# An antibody interface with the head decoration protein

A tryptophan, set in a loop among acidic residues, was the only aromatic side chain at the site examined on the head decoration protein. Beside it lay a helix and a second loop rich in small residues.

Target sequence: MSTYGNNPSVPGYWSGAYQPDQLLCGPLQVVTKTVTITGGEVYQRGTVLGRMTESGAYTLCKQGAGVTDGSETPVAILADMADASSGDVLAGVYLMGEFNANRVIFDESWDIDDLSVALEKEKIFLRNPVTVP

Starting antibody Fv: VH: EVQLQESGPSLVKPSQTLSLTCSVTGDLIRVRLSSWIRKFPGNKLEYMGYIRRDGSTGYHPSLKSRISITRDTSKNQHYLQLSSVTTEDTATYYCANNNPKYWGEGTLVTVSA VL: DIVLTQSPATLSVTPGDSVSLSCRASQSVTYFLHWYQQKSHESPRLLIKYADRLDSGIPSRFSGSGSGTDFTLSINSVETEDFGMYFCQQNLSWPVTFGGGTKLEIK

Here is the predicted structure of the unmutated complex.
């Protein structure tokens, strides 16, 4: 199955021919926000993030194992690459929408099926691209 | 299908080190974070700790001074060492994946003089 | 540590009865609460994940509900293969903890 080039989420009117990175899929409108990204690493577009309760900053979402600061709940998907390796940075995130399961990036503490269940509770939906015979 | 299997001694003397091996077969993508859980007599379960594929670990605070979890990715195995055991460490030991969904069969380890 | 308190400790029933098992957390785990079944001489088996989602292959007579601190596992029309131990488990906060278990036994 390929997430590249075969995504049928093209609207009929204005943007029908252009889907350059295949992360967004389906007809559900996205909700975005500019937030602080922390964590000391470089994070790529499509990374599943949690929000730290005390600071409000977003970082890589890690389930349960060694994480207790609020970021263990998956609440956003990084919209643009964010290089937080030399300090916190601002970046856009998606707070709601439909996303290609094959293009999301997530910590190894998650199984994609479990992550899908947790994200659904936060109004973020992972979809498998339709395979055409 | 993911399968996990524990191996090691069933009897260990007090003050010695308990050493167990977990061998993993099947869908290795689903076994990204490996863990050890034990079940005491009386059905109390304790999540002992985990090891990530990058080698980093997390341990239950009550075991931190005595526990070591390591791995050999070329053999698809991870290992538990618990030092200075006492009879209160008698339990059935399980290896498991992630959160945990896949569990090994379990191995009873008795600590007895 | 988040303490999970399960009640009752033992539940004696006849096949065909419907039952509910309780798990209470000492602080909110939101929806990071999971249910396991362990039959005699077997390893634990995941039944319900994230409070209310059946794991693949689990019969529909099992269901989960709750959020925050109070959670319930329900079995509609208990079958003979359902007898055994039931544990809740949270993985929101480190360390991961389990409840003390409820034994479901034949009356």

All structures were modelled, and computation rather than experiment decided whether a replacement increased, reduced or maintained binding. Antibody residues are labelled HC (heavy chain) or LC (light chain) and numbered sequentially along each chain. Each mutant was compared with the best design up to that point, termed the parent sequence.

## The acidic loop and the rim of the site

The first mutant, HC p.Arg52Tyr/LC p.Thr30Ile, replaced a CDR-H2 arginine that formed salt bridges with target Asp107 and Glu108 close to Lys62, and a CDR-L1 threonine without steady contacts. It was predicted to bind far worse. No reliable complex was obtained, and the effects of the two replacements could not be separated.

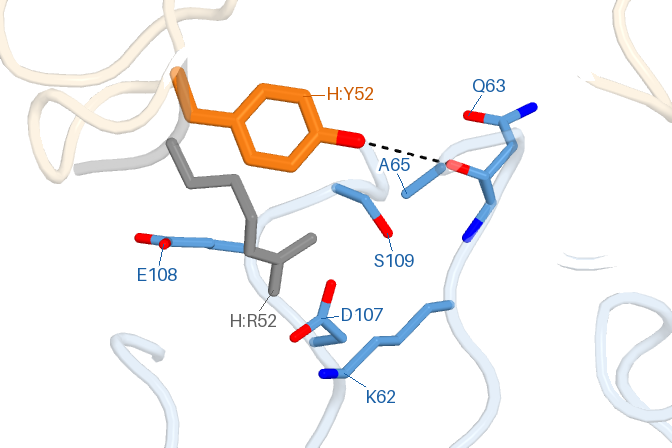
HC p.Arg52Tyr is shown with the old side chain gray, the new one orange, and target Lys62, Gln63, Ala65, Asp107, Glu108 and Ser109 blue. These views use one predicted model apiece and draw its polar contacts as dashes; only those that persist from model to model count as bonds in the text.

In CDR-L3, LC p.Leu92Asn replaced a leucine resting against target Glu72. The mutant ranked far lower. Its placement was uncertain, but a polar amide may have been a poor substitute for nonpolar contact with the glutamate.

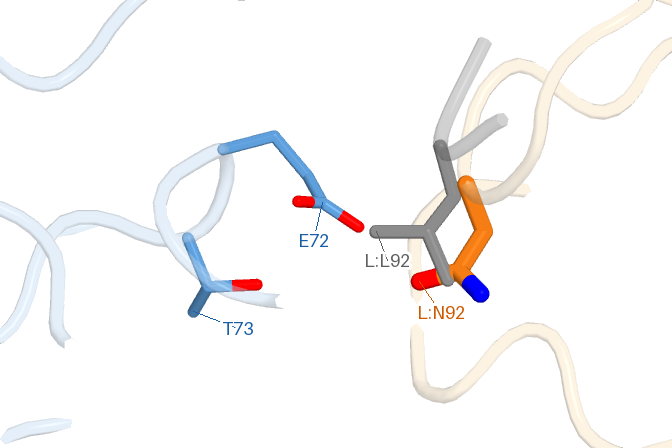
LC p.Leu92Asn is shown beside target Glu72 and Thr73.

LC p.Arg53Tyr altered a CDR-L2 arginine that lay against Val117 and paired with Glu120 on the target helix. This replacement was predicted to strengthen binding greatly, and the mutant became the parent sequence. The tyrosine kept the valine contact without the salt bridge, while LC Ser93 gained a hydrogen bond to target Thr68. An aromatic ring probably covered the hydrophobic valine better than a flexible, charged side chain did.

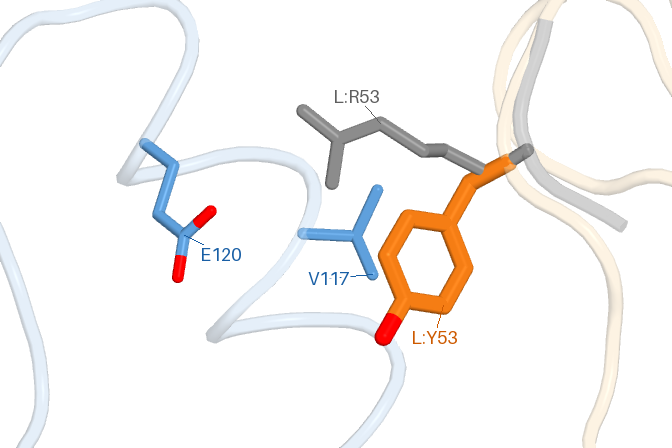
LC p.Arg53Tyr appears with target Val117 and Glu120.

HC p.Asp54Ser/HC p.Lys101Arg changed residues in CDR-H2 and CDR-H3, neither of which steadily touched the target in this parent. Predicted binding was essentially unchanged, and the pair was not retained. The serine hydrogen-bonded to target Glu108 while the arginine remained unengaged. Loss of a backbone hydrogen bond between HC Leu33 and the same glutamate may have offset the gain.

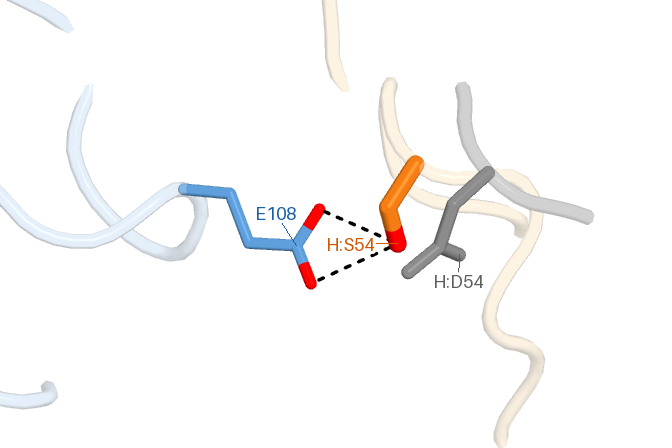
HC p.Asp54Ser is shown near target Glu108, with the old binder superimposed on the new pose.

## Contacts around target Gln63 and Glu108

LC p.Asn91Leu removed a CDR-L3 asparagine that hydrogen-bonded to target Gln63 and, backbone to backbone, to Gly64. The mutant was predicted to bind much worse. Leucine still touched the glutamine but made neither bond, suggesting that this position needed polar pairing more than bulk.

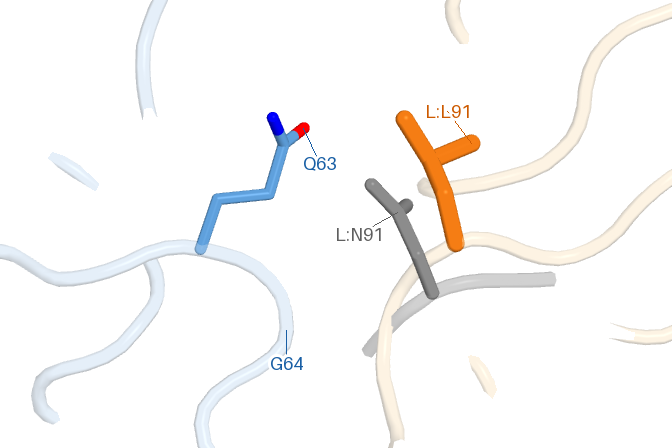
LC p.Asn91Leu is drawn with target Gln63 and Gly64.

HC p.Tyr50Gly/HC p.Arg52Tyr replaced both a CDR-H2 ring lying on target Ala65 and the arginine paired with target Asp107 and Glu108. This combination ranked lower. Glycine made no lasting contact, and the new tyrosine merely leaned on target Glu108. The lost packing and the lost salt bridges could each have contributed.

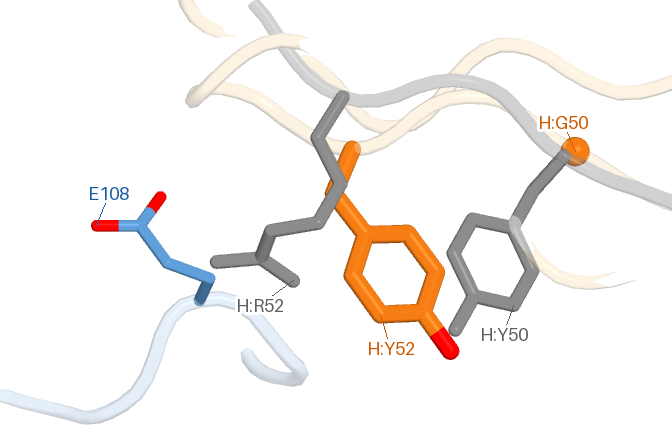
HC p.Tyr50Gly/HC p.Arg52Tyr is shown near target Glu108, with the old binder overlaid on the new pose.

LC p.Tyr50Arg changed a CDR-L2 tyrosine that nestled against target Trp110, Asp114 and Val117, with hydrogen bonds to Gln63 and, through its backbone, Lys121. It was predicted to weaken binding severely. The antibody could not be placed with confidence, plausibly because arginine could not reproduce the ring's fit between loops and helix.

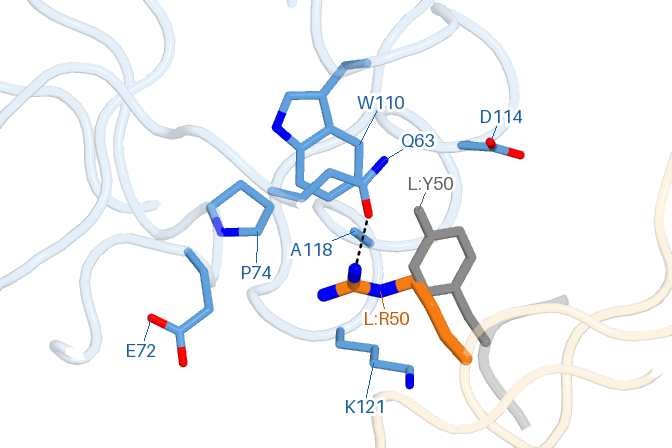
LC p.Tyr50Arg appears among target Gln63, Glu72, Pro74, Trp110, Asp114, Ala118 and Lys121.

LC p.Asn91Ser/LC p.Val96Pro exchanged the asparagine bonded to target Gln63 and Gly64, along with a CDR-L3 valine touching that glycine. The mutant was predicted to bind worse. Serine only grazed the two target residues, and proline had no steady contact. Serine was perhaps too short to replace the amide, although this pair did not isolate its effect.

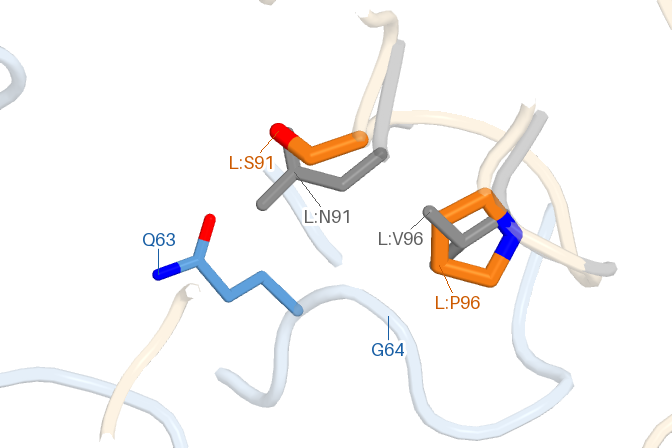
LC p.Asn91Ser/LC p.Val96Pro is shown beside target Gln63 and Gly64.

HC p.Arg52Tyr/LC p.Asn91Ser altered the partners of two target loops, at Asp107 and Glu108 and at Gln63 and Gly64. It ranked below the parent sequence. The tyrosine lay against target Glu108 and Ser109, and the serine again scarcely reached its neighbours. Losing polar bonds on both loops was a likely cause.

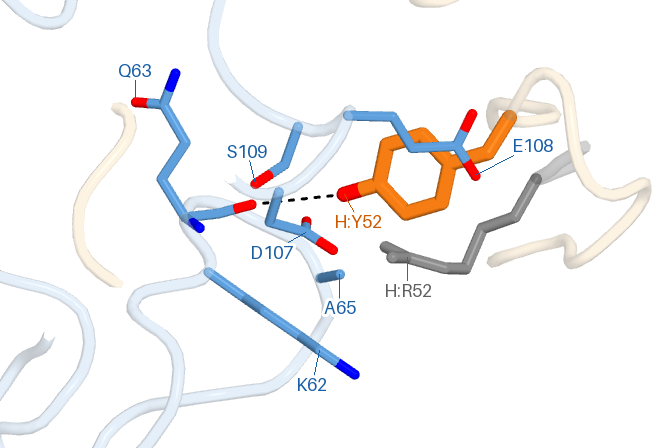
HC p.Arg52Tyr is drawn with target Lys62, Gln63, Ala65, Asp107, Glu108 and Ser109.

## The heavy-chain face

HC p.Tyr50Leu changed only the ring that rested on target Ala65. The mutant ranked about level with the parent sequence, which was kept. Leucine made no steady contact, while HC Arg32 gained salt bridges to target Asp111 and Asp113. Either the alanine contact mattered little or these shifts compensated for it.

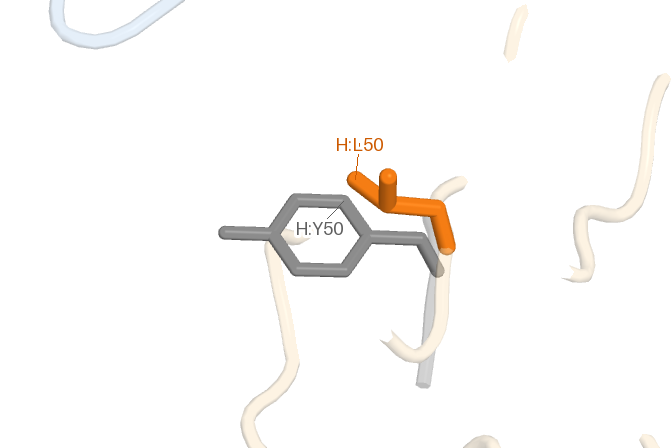
HC p.Tyr50Leu is shown with the old binder superimposed on the new pose and no target residue near enough to draw.

HC p.Arg32Gly/HC p.Arg52Tyr replaced two arginines, one in CDR-H1 lying across target Phe106, Glu108 and Asp111, the other paired with target Asp107 and Glu108. The mutant was predicted to bind better and became the parent sequence. Glycine hardly touched the target, whereas the tyrosine contacted target Asp107 and Glu108 and hydrogen-bonded to the aspartate. Removing a bulky side chain may have let the ring settle as it had not in earlier combinations, but neither replacement was tested alone.

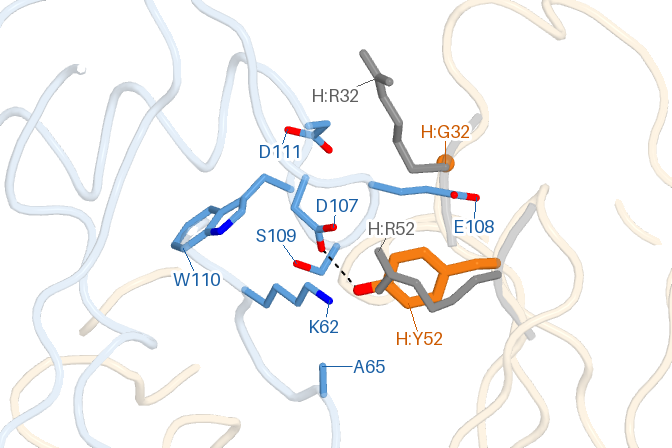
HC p.Arg32Gly/HC p.Arg52Tyr appears with target Lys62, Ala65, Asp107, Glu108, Ser109, Trp110 and Asp111.

## Target Trp110 and the surrounding loops

HC p.Tyr52Ser/LC p.Tyr50Gly removed the new ring at target Asp107 and Glu108 together with the ring against target Trp110, Asp114 and Val117. The mutant ranked far lower. No dependable pose emerged, so the loss of two broad, hydrogen-bonding side chains remained an inferred explanation.

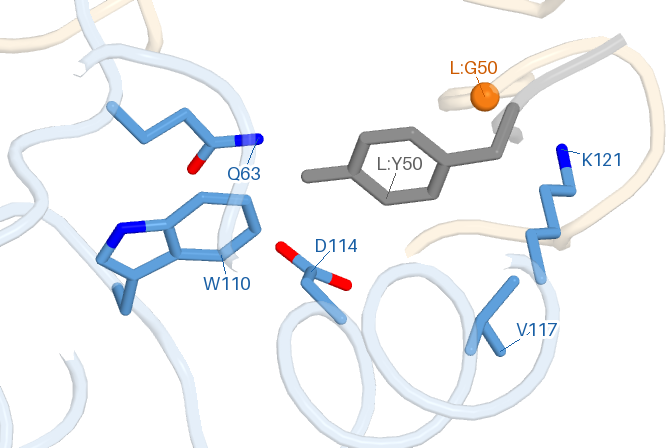
LC p.Tyr50Gly is shown with target Gln63, Trp110, Asp114, Val117 and Lys121.

In CDR-L1, LC p.Phe32Gly replaced a phenylalanine in contact with target Thr73 and Trp110. It was predicted to weaken binding sharply. Glycine held neither contact, and adjacent LC Tyr31 lost its hydrogen bonds to target Ala118 and Glu122. The ring probably both covered the tryptophan and steadied its own neighbour.

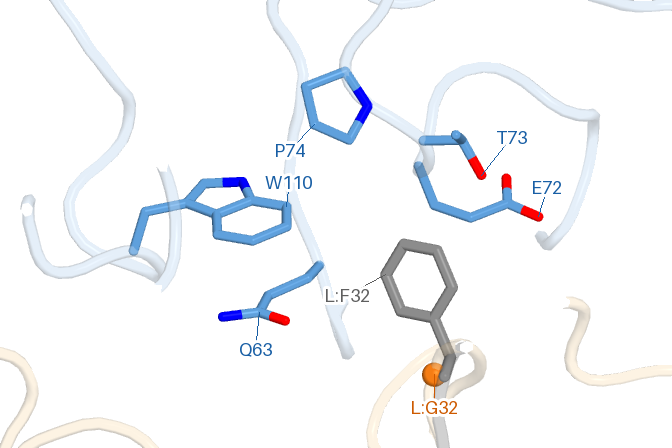
LC p.Phe32Gly is drawn among target Gln63, Glu72, Thr73, Pro74 and Trp110.

LC p.Val96Pro, now on its own, replaced the valine touching target Gly64. Predicted binding stayed about the same, and the replacement was not adopted. Proline only brushed the glycine, so this contact seemed dispensable. Although the parent differed, this pointed to serine as the liability in LC p.Asn91Ser/LC p.Val96Pro.

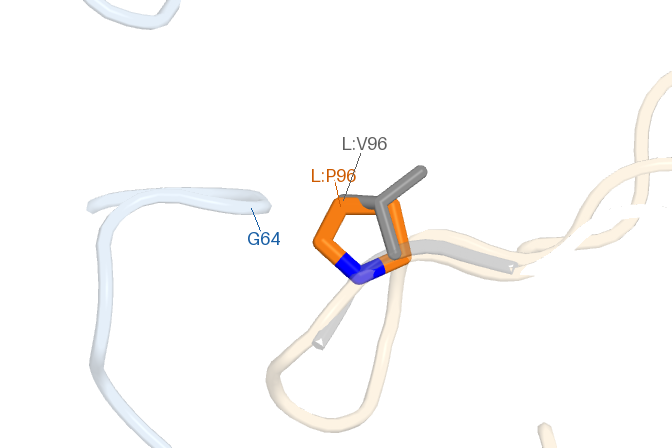
LC p.Val96Pro appears beside target Gly64.

HC p.Tyr52Leu exchanged the tyrosine that lay on target Asp107 and Glu108 and hydrogen-bonded to the former. The mutant was predicted to bind worse. Leucine retained only the glutamate contact, and nearby HC residues lost packing, suggesting that the ring's reach and hydroxyl mattered in this background.

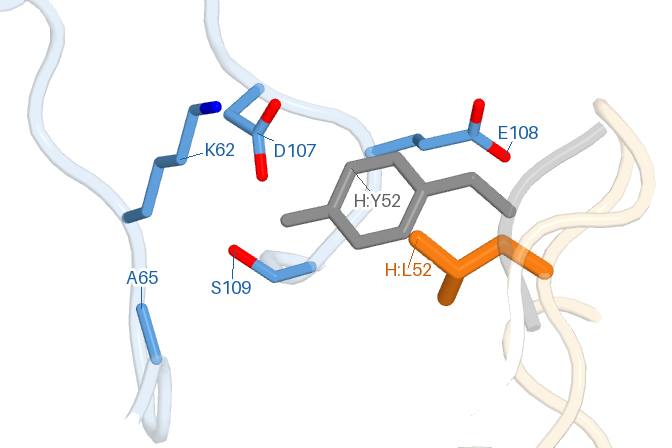
HC p.Tyr52Leu is shown with target Lys62, Ala65, Asp107, Glu108 and Ser109.

## The interface as a whole

The best design carried HC p.Arg32Gly/HC p.Arg52Tyr/LC p.Arg53Tyr. Its interface was confidently modelled, and it was predicted to bind far better than the starting antibody.

Final sequence: VH: EVQLQESGPSLVKPSQTLSLTCSVTGDLIRVGLSSWIRKFPGNKLEYMGYIYRDGSTGYHPSLKSRISITRDTSKNQHYLQLSSVTTEDTATYYCANNNPKYWGEGTLVTVSA VL: DIVLTQSPATLSVTPGDSVSLSCRASQSVTYFLHWYQQKSHESPRLLIKYADYLDSGIPSRFSGSGSGTDFTLSINSVETEDFGMYFCQQNLSWPVTFGGGTKLEIK

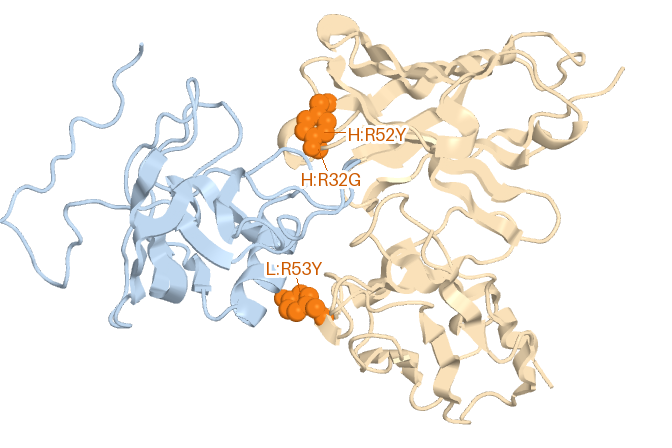
The final complex is shown with the target pale blue, the binder pale orange and the side chains differing from the start as orange spheres.

The predictions favored aromatic side chains around target Trp110 and the adjoining helix, supplied by LC Phe32, LC Tyr50 and LC Tyr53, the last even at the cost of a salt bridge. They also favored the hydrogen bonds of LC Asn91 to target Gln63 and Gly64, and nonpolar LC Leu92 against target Glu72. At the acidic loop, HC Tyr52 outranked leucine, but featured in an improvement over arginine only alongside HC Gly32.

Leucine at HC 50, proline at LC 96 and the pair HC p.Asp54Ser/HC p.Lys101Arg were tolerated without predicted gain. The changes to avoid, by the same predictions, were stripping the rings from around the tryptophan, putting arginine at LC 50, shortening LC Asn91 or making it nonpolar, and placing an amide at LC 92.